# Designing a minibinder for a DUF86 protein

The target is a DUF86 domain-containing protein from Bacillales.

Target sequence: MYFVDRKAIEEKLSLLNEYLNFYKSKNEWTTFTDKLLLERIVHIIIESILDVGNAIIDGFIMRDPGSYEDIIAILLDEKVVSENNAGGLKNVITLRKMVVRDYTNVDHEELDRVFLTNIECLNNFSSSVQEYLKNELGHVTAFKPDEGM

Starting binder: SSERTVLRLKEALEEILENGEISEEAFFELYRLLKEMRKYAKSKEQEKMFKEMQQPFRAFLKKWLEKKEKENQ

This is the structural model for those sequences.
């Protein structure tokens, strides 16, 4: 059982930023290869957000989420993310069903539209989390009660 | 009974918060129990207990982390 695995969180945020930077480097998603890349980018960024959110919620004993969107609501309530960014993160999370469950009928223009419309909340997510961890943990890095005992 | 166990946990947490001292082992046992109550609370009593303990425990957690940071300097 981990209290908060800060290293694991930072690894996921690093991956999110790498994928987001690649997304921002492309202007169009028209070829078959582009569409495969876009699906992978959208999926991994969403999973990273959800995994980081769950790690924070579990480690700091926040309320239990009832849905993926509720993860974002809890992060807002606890001020991990700003009100300005929470709405956009919820919009991005709704794309999960399309890329994971409805993968035979993906609307790539919709994936791109939602990411572009909400790009600022995606840009801000990593720093928002890192600032929260800094404020709540100070300089404590990783703490694994079961591993060290 | 489970109600007595929960009451004893609440009393122990309140006493520890007043005194500011707890062994590392006891702290992580309290932490584990609170995480279980968060996920598996099945009664109104357990849900109320979790809500009443959440904020004081998180305040204690912050103080405990600050203490651990000073010890590592």
């Amino acid at each position: 059982m981990y209290f908060v695995d800060r290293k694991a969180i930072e690894e996921k945020l690093s991956l999110l930023n790498e994928y987001l930077n690649f997304y921002k480097s492309k202007n169009e998603w028209t070829t078959f290869t582009d569409k495969l890349l876009l699906e992978r980018i959208v999926h991994i960024i969403i999973e990273s957000i959800l995994d980081v959110g769950n790690a924070i919620i579990d480690g700091f004993i926040m309320r239990d989420p009832g849905s993926y969107e509720d993860i974002i609501a809890i992060l807002l309530d606890e001020k991990v993310v700003s009100e300005n960014n929470a709405g956009g993160l919820k919009n991005v999370i709704t794309l999960r069903k399309m890329v994971v469950r409805d993968y035979t009928n993906v609307d790539h223009e919709e994936l791109d539209r939602v990411f572009l419309t909400n790009i600022e909340c995606l840009n801000n997510f990593s720093s928002s989390v890192q600032e929260y961890l800094k404020n709540e943990l100070g300089h404590v890095t990783a703490f694994k009660p079961d591993e060290g005992m | 009974s489970s109600e007595r166990t929960v009451l004893r946990l609440k009393e122990a947490l309140e006493e520890i918060l007043e005194n500011g001292e707890i062994s590392e082992e006891a702290f992580f046992e309290l932490y584990r129990l609170l995480k279980e109550m968060r996920k598996y609370a099945k009664s109104k009593e357990q849900e109320k207990m979790f809500k009443e303990m959440q904020q004081p425990f998180r305040a204690f957690l912050k103080k405990w982390l600050e203490k651990k940071e000073k010890e590592n300097q």

All structures here were computed, and each ranking reflects a model's prediction of binding rather than a measurement.

## Around the target's Asp58, Phe60 and Ile61

Round 1 tried Lys35His in the binder's second helix, and it ranked level with the starting design, which remained the baseline. Lysine had formed a salt bridge with target Asp58 and rested against Ile61. Histidine kept the Ile61 contact, reached Met1 and hydrogen-bonded to Asp58's backbone, perhaps offsetting the lost charge pair.

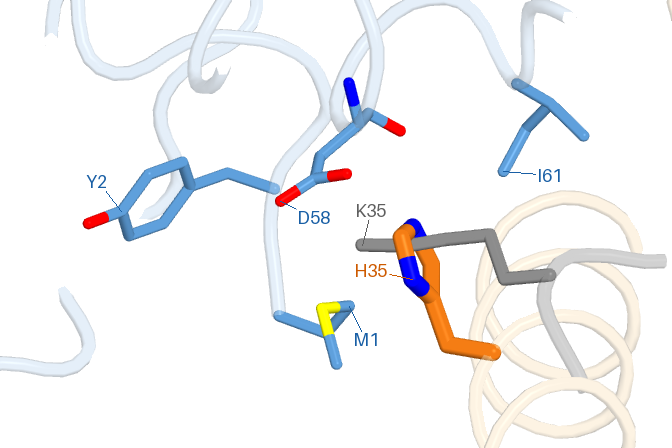
Lys35His beside target Met1, Asp58 and Ile61, with the old side chain gray, the new one orange and target residues blue. These views use one predicted model apiece and draw its polar contacts as dashes; some don't hold up in repeat predictions, and the text doesn't count them.

Round 2 combined Leu34Ala, Lys39Met and Lys62Glu, ranked lower and was dropped. Binder Leu34 had touched target Ile61, Lys39 had paired with Asp58, and Lys62 had grazed Asn135 and Glu136. The variant could not be placed reliably. Lost packing, a lost salt bridge or repulsion from Glu136 could each have contributed.

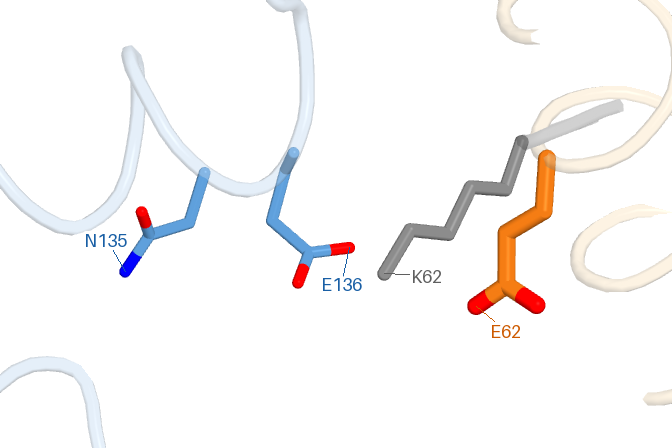
Lys62Glu, laid onto the baseline's pose, near target Asn135 and Glu136.

In round 3, Gln54His in the third helix ranked higher and became the baseline. Glutamine had hydrogen-bonded to the backbone of target Ile61. Histidine bonded to Phe60's backbone instead and leaned on Ile61, suggesting that a polar ring can serve both purposes. Binder Arg58 traded its backbone bond to Phe60 for packing, and both it and Lys62 gained salt bridges to target Glu136, while Lys39 lost its bridge to Asp58.

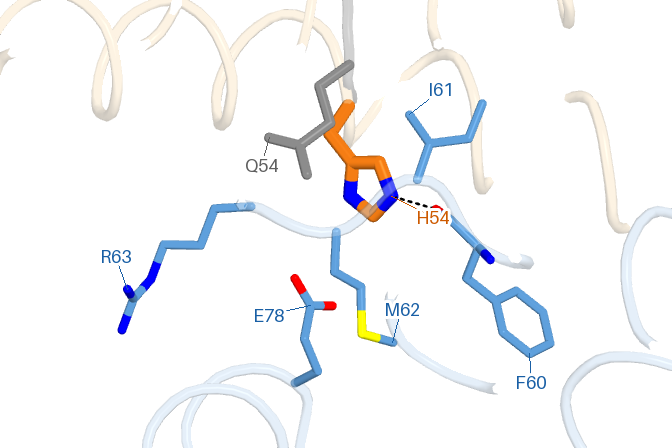
Gln54His with target Phe60, Ile61, Met62, Arg63 and Glu78.

## Along the binder's second helix

Phe27Ser, in round 4, ranked far lower and was discarded. Binder Phe27 had no consistent target contact, so contacts do not explain why the serine variant lacked a dependable pose. The large ring may have supported the binder's own fold.

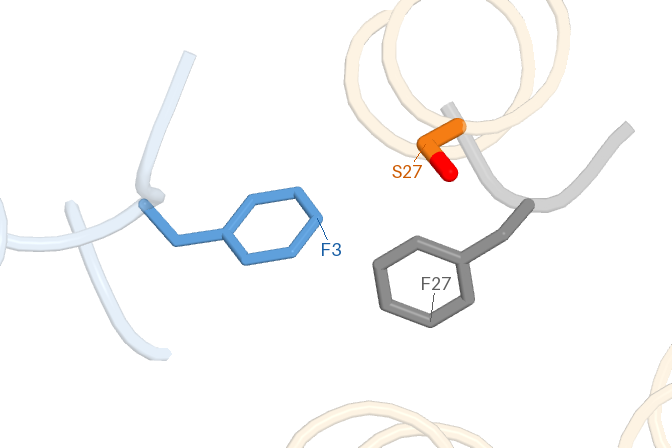
Phe27Ser near target Phe3.

Round 5's Arg38His also fell far below the baseline. Binder Arg38 had formed salt bridges with target Asp58 and Asp64, hydrogen-bonded to the backbones of Ile57 and Met62, and lain against Ile61 and Arg63. With histidine, the model found no convincing arrangement. A shorter, mostly neutral side chain probably cannot span that network.

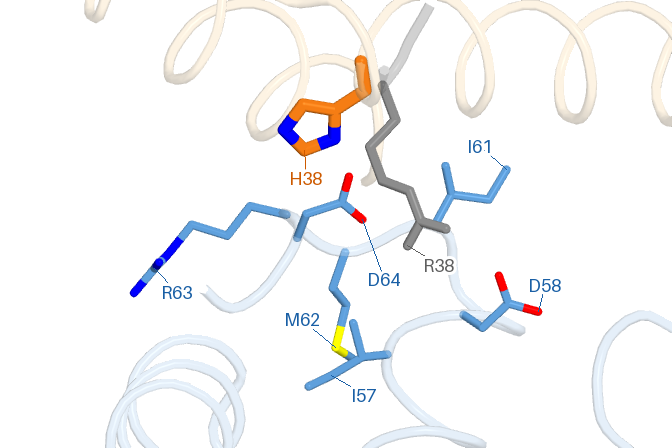
Arg38His, overlaid on the baseline's pose, among target Ile57, Asp58, Ile61, Met62, Arg63 and Asp64.

Round 6 brought Phe28Tyr, which ranked higher and was kept. In the baseline, the binder's phenylalanine only brushed target Phe3, whereas tyrosine settled against Phe143. Contact between the aromatic rings may explain the gain, as the added hydroxyl showed no hydrogen bond to the target.

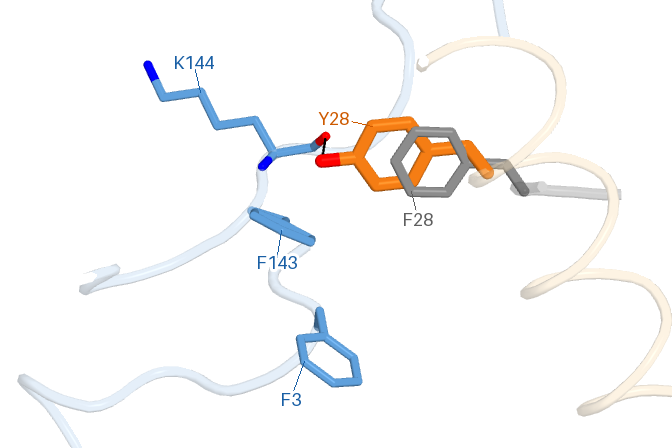
Phe28Tyr with target Phe3, Phe143 and Lys144.

## Toward the target's tail

With Trp64Asp in round 7, the design ranked far lower and was set aside. The binder's tryptophan had lain against target Phe143, and the aspartate variant had no trustworthy pose. A small, charged group is probably a poor substitute for a ring on this hydrophobic surface.

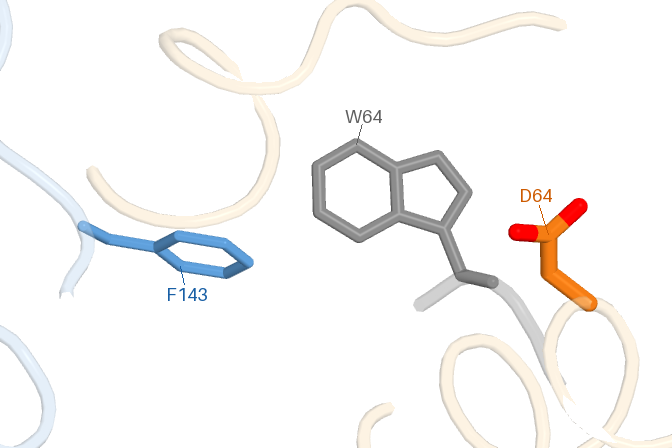
Trp64Asp, superimposed on the baseline's pose, beside target Phe143.

Round 8, Glu25Asp, left the ranking essentially unchanged and was not adopted. Neither acid made lasting contact with the target, so shortening this binder side chain while keeping its charge apparently mattered little.

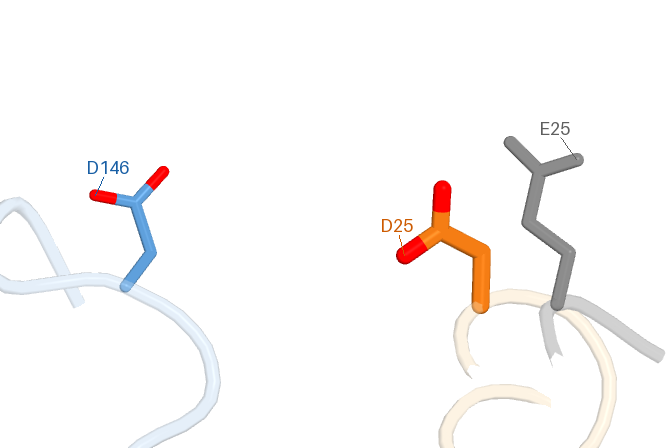
Glu25Asp near target Asp146.

## Between the target's Phe3 and Gly59

Tyr31Ile tied with the baseline in round 9 and was not carried forward. Binder Tyr31 had touched target Phe3 and Ile61 and hydrogen-bonded to Gly59's backbone. Isoleucine retained only Ile61, and binder Lys35 lost its salt bridge to Asp58. New contacts from binder Tyr28 and Trp64 to target Met1 may have compensated.

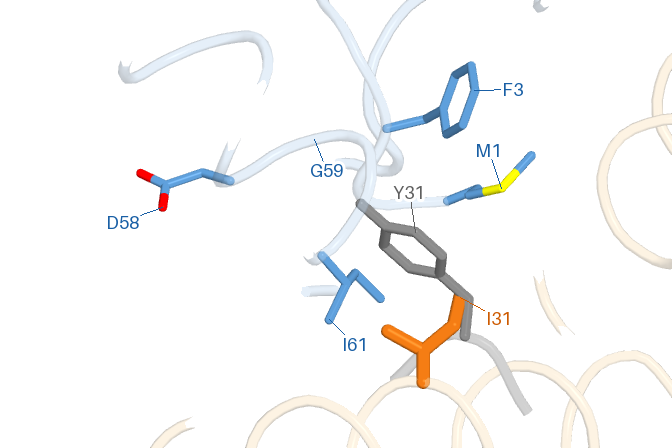
Tyr31Ile with target Met1, Phe3, Asp58, Gly59 and Ile61.

Round 10 paired Tyr31Glu with Arg32Asn and ranked far lower, leaving the baseline in place. No reliable complex emerged. Binder Arg32 had only skimmed target Met149, so the likelier cause was putting a charge where Tyr31 met Phe3 and Ile61, although the changes were not tested separately.

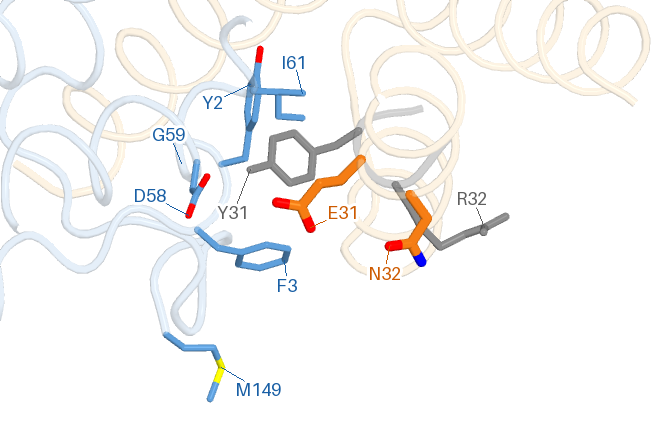
Tyr31Glu and Arg32Asn near target Phe3, Asp58, Gly59, Ile61 and Met149.

In round 11, Tyr31Phe ranked far lower too and was rejected. Its placement on the target was uncertain. Phenylalanine lacks the hydroxyl that can bond to target Gly59, but so does isoleucine, which was tolerated. The lost bond alone therefore cannot explain this result.

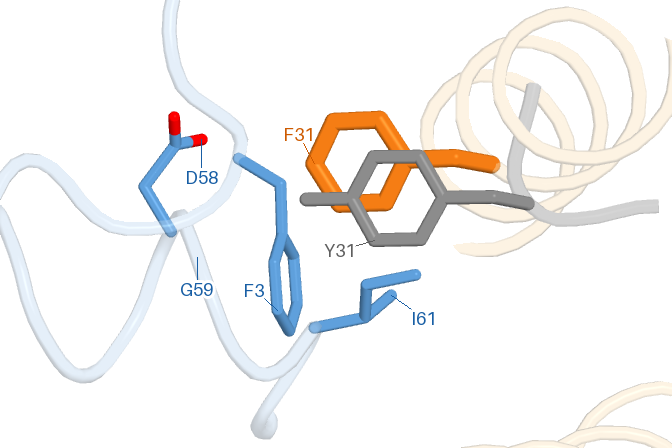
Tyr31Phe with target Phe3, Asp58, Gly59 and Ile61.

## The surface around the target's Ile61

Round 12 introduced Leu34Met, Lys35Met and Trp64Tyr, which together ranked higher and formed the new baseline. Binder Met34 pressed against target Ile61, which leucine had by then only grazed. Met35 also touched Ile61, giving up lysine's salt bridge to Asp58, while Tyr64 lacked tryptophan's steady contact with Phe143. Binder Leu65 gained contact with target Phe3, and His54 stopped packing against Ile61. Flexible methionines may suit Ile61's hydrophobic surface, but no single change can be credited.

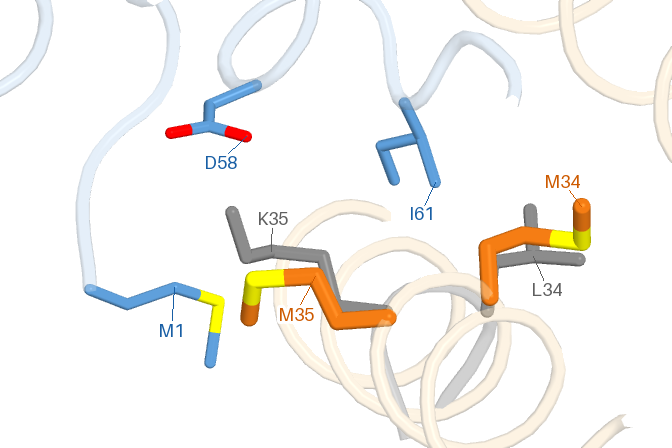
Leu34Met and Lys35Met with target Met1, Asp58 and Ile61.

Phe57Tyr moved the design higher in round 13 and was retained. Both rings sat against target Ile61. Binder Phe27 gained contact with target Phe3, while Tyr31 lost its bond to Gly59. The new hydroxyl had no evident target partner, so the reason for the gain is unclear.

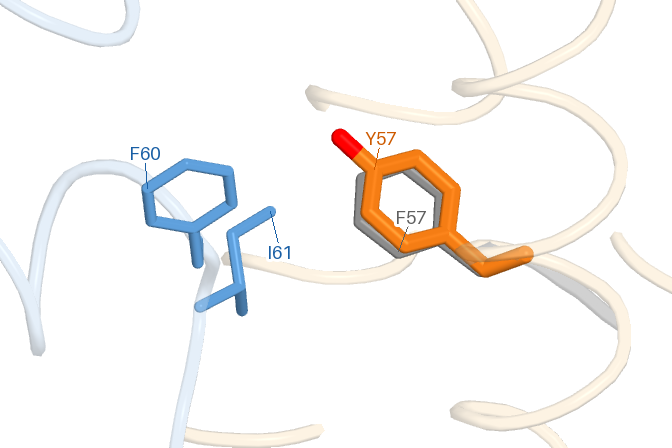
Phe57Tyr beside target Phe60 and Ile61.

## The target's Phe3, Asp58 and Glu136

Round 14 combined Phe27Met and Lys62Arg, ranked lower and was not kept. Binder Arg62 formed a salt bridge with target Glu136, replacing lysine's hydrogen bond to Asn135's backbone. Met27 lost the ring's contact with target Phe3, and binder Leu61 also came away from it. That lost packing may have outweighed the new charge pair.

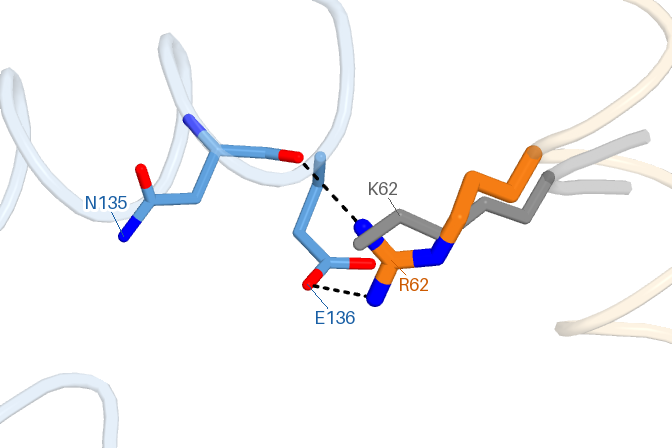
Lys62Arg with target Asn135 and Glu136.

Met35Phe and Arg38His, tried together in round 15, ranked far lower and were dropped. The model could not settle on a pose. Binder Met35 had covered target Ile61, and Arg38 had bridged Asp58 and Asp64. Since Arg38His alone had caused a large fall, this says little about phenylalanine at position 35.

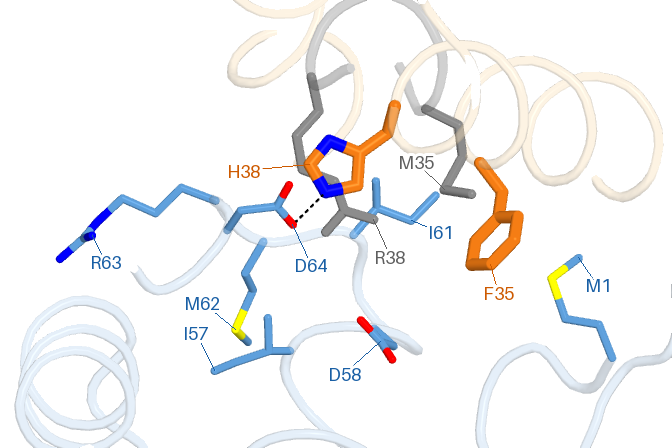
Met35Phe and Arg38His near target Met1, Asp58, Ile61, Arg63 and Asp64.

## The end of the binder's third helix

In round 16, Leu65Val ranked lower, and the baseline stood. The binder's leucine had reached target Phe3, Leu137 and Val140, but valine reached only Leu137. The shorter side chain probably left this hydrophobic patch underfilled, and valine also tends to suit helices less well.

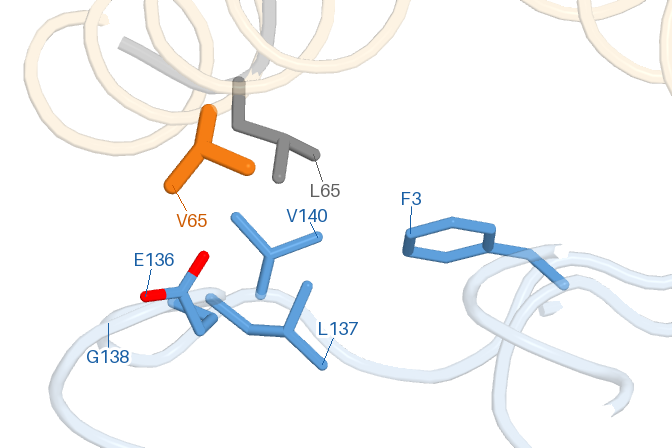
Leu65Val among target Phe3, Leu137 and Val140.

Round 17 made Arg32Glu and Lys68Leu, and the pair ranked higher and was adopted. Neither residue at binder position 32 held on to the target, nor had Lys68. Leu68 nestled against target Phe143, while binder Phe27 lost contact with Phe3. The new hydrophobic contact is a plausible explanation, though leucine was not tested alone.

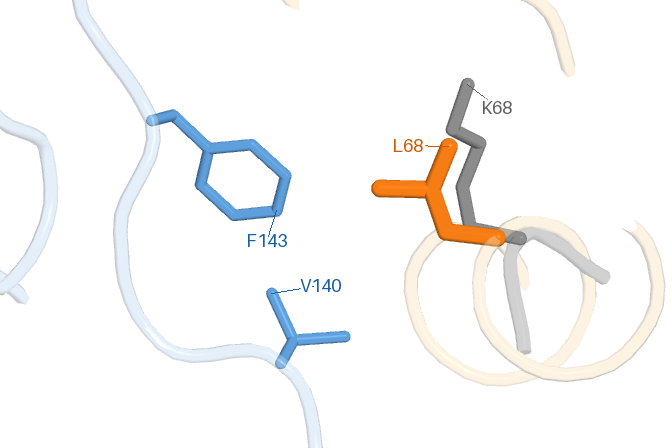
Lys68Leu beside target Val140 and Phe143.

## What this target wants

The round 17 design was the best overall and ranked far higher than the start, with a confidently predicted interface. It carried Phe28Tyr, Arg32Glu, Leu34Met, Lys35Met, Gln54His, Phe57Tyr, Trp64Tyr and Lys68Leu.

Final binder: SSERTVLRLKEALEEILENGEISEEAFYELYELMMEMRKYAKSKEQEKMFKEMHQPYRAFLKKYLEKLEKENQ

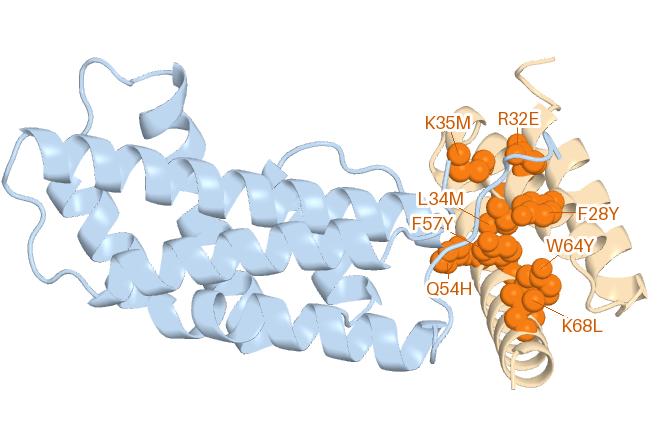
The final complex, with the target pale blue, the binder pale orange and side chains changed from the start as orange spheres.

The predictions favor surrounding target Ile61 with hydrophobic side chains, here binder Tyr31, Met34, Met35, Phe50 and Tyr57. They also favor aromatic or leucine side chains near the target's tail: binder Phe27, Tyr64, Leu65 and Leu68 all met Phe143 in the final model, and Tyr28 met Pro145.

Among polar contacts, the models favor arginine at binder position 38 for target Asp58 and Asp64, and histidine at 54 for the Phe60 and Ile61 backbone. Binder Arg58, never varied, paired with target Glu78 and Glu136. The salt bridges from binder positions 35 and 39 appeared dispensable.

The predictions argue against histidine at binder position 38, serine at 27, aspartate at 64 and valine at 65. At 31, they favor tyrosine or isoleucine over phenylalanine and, less certainly, glutamate.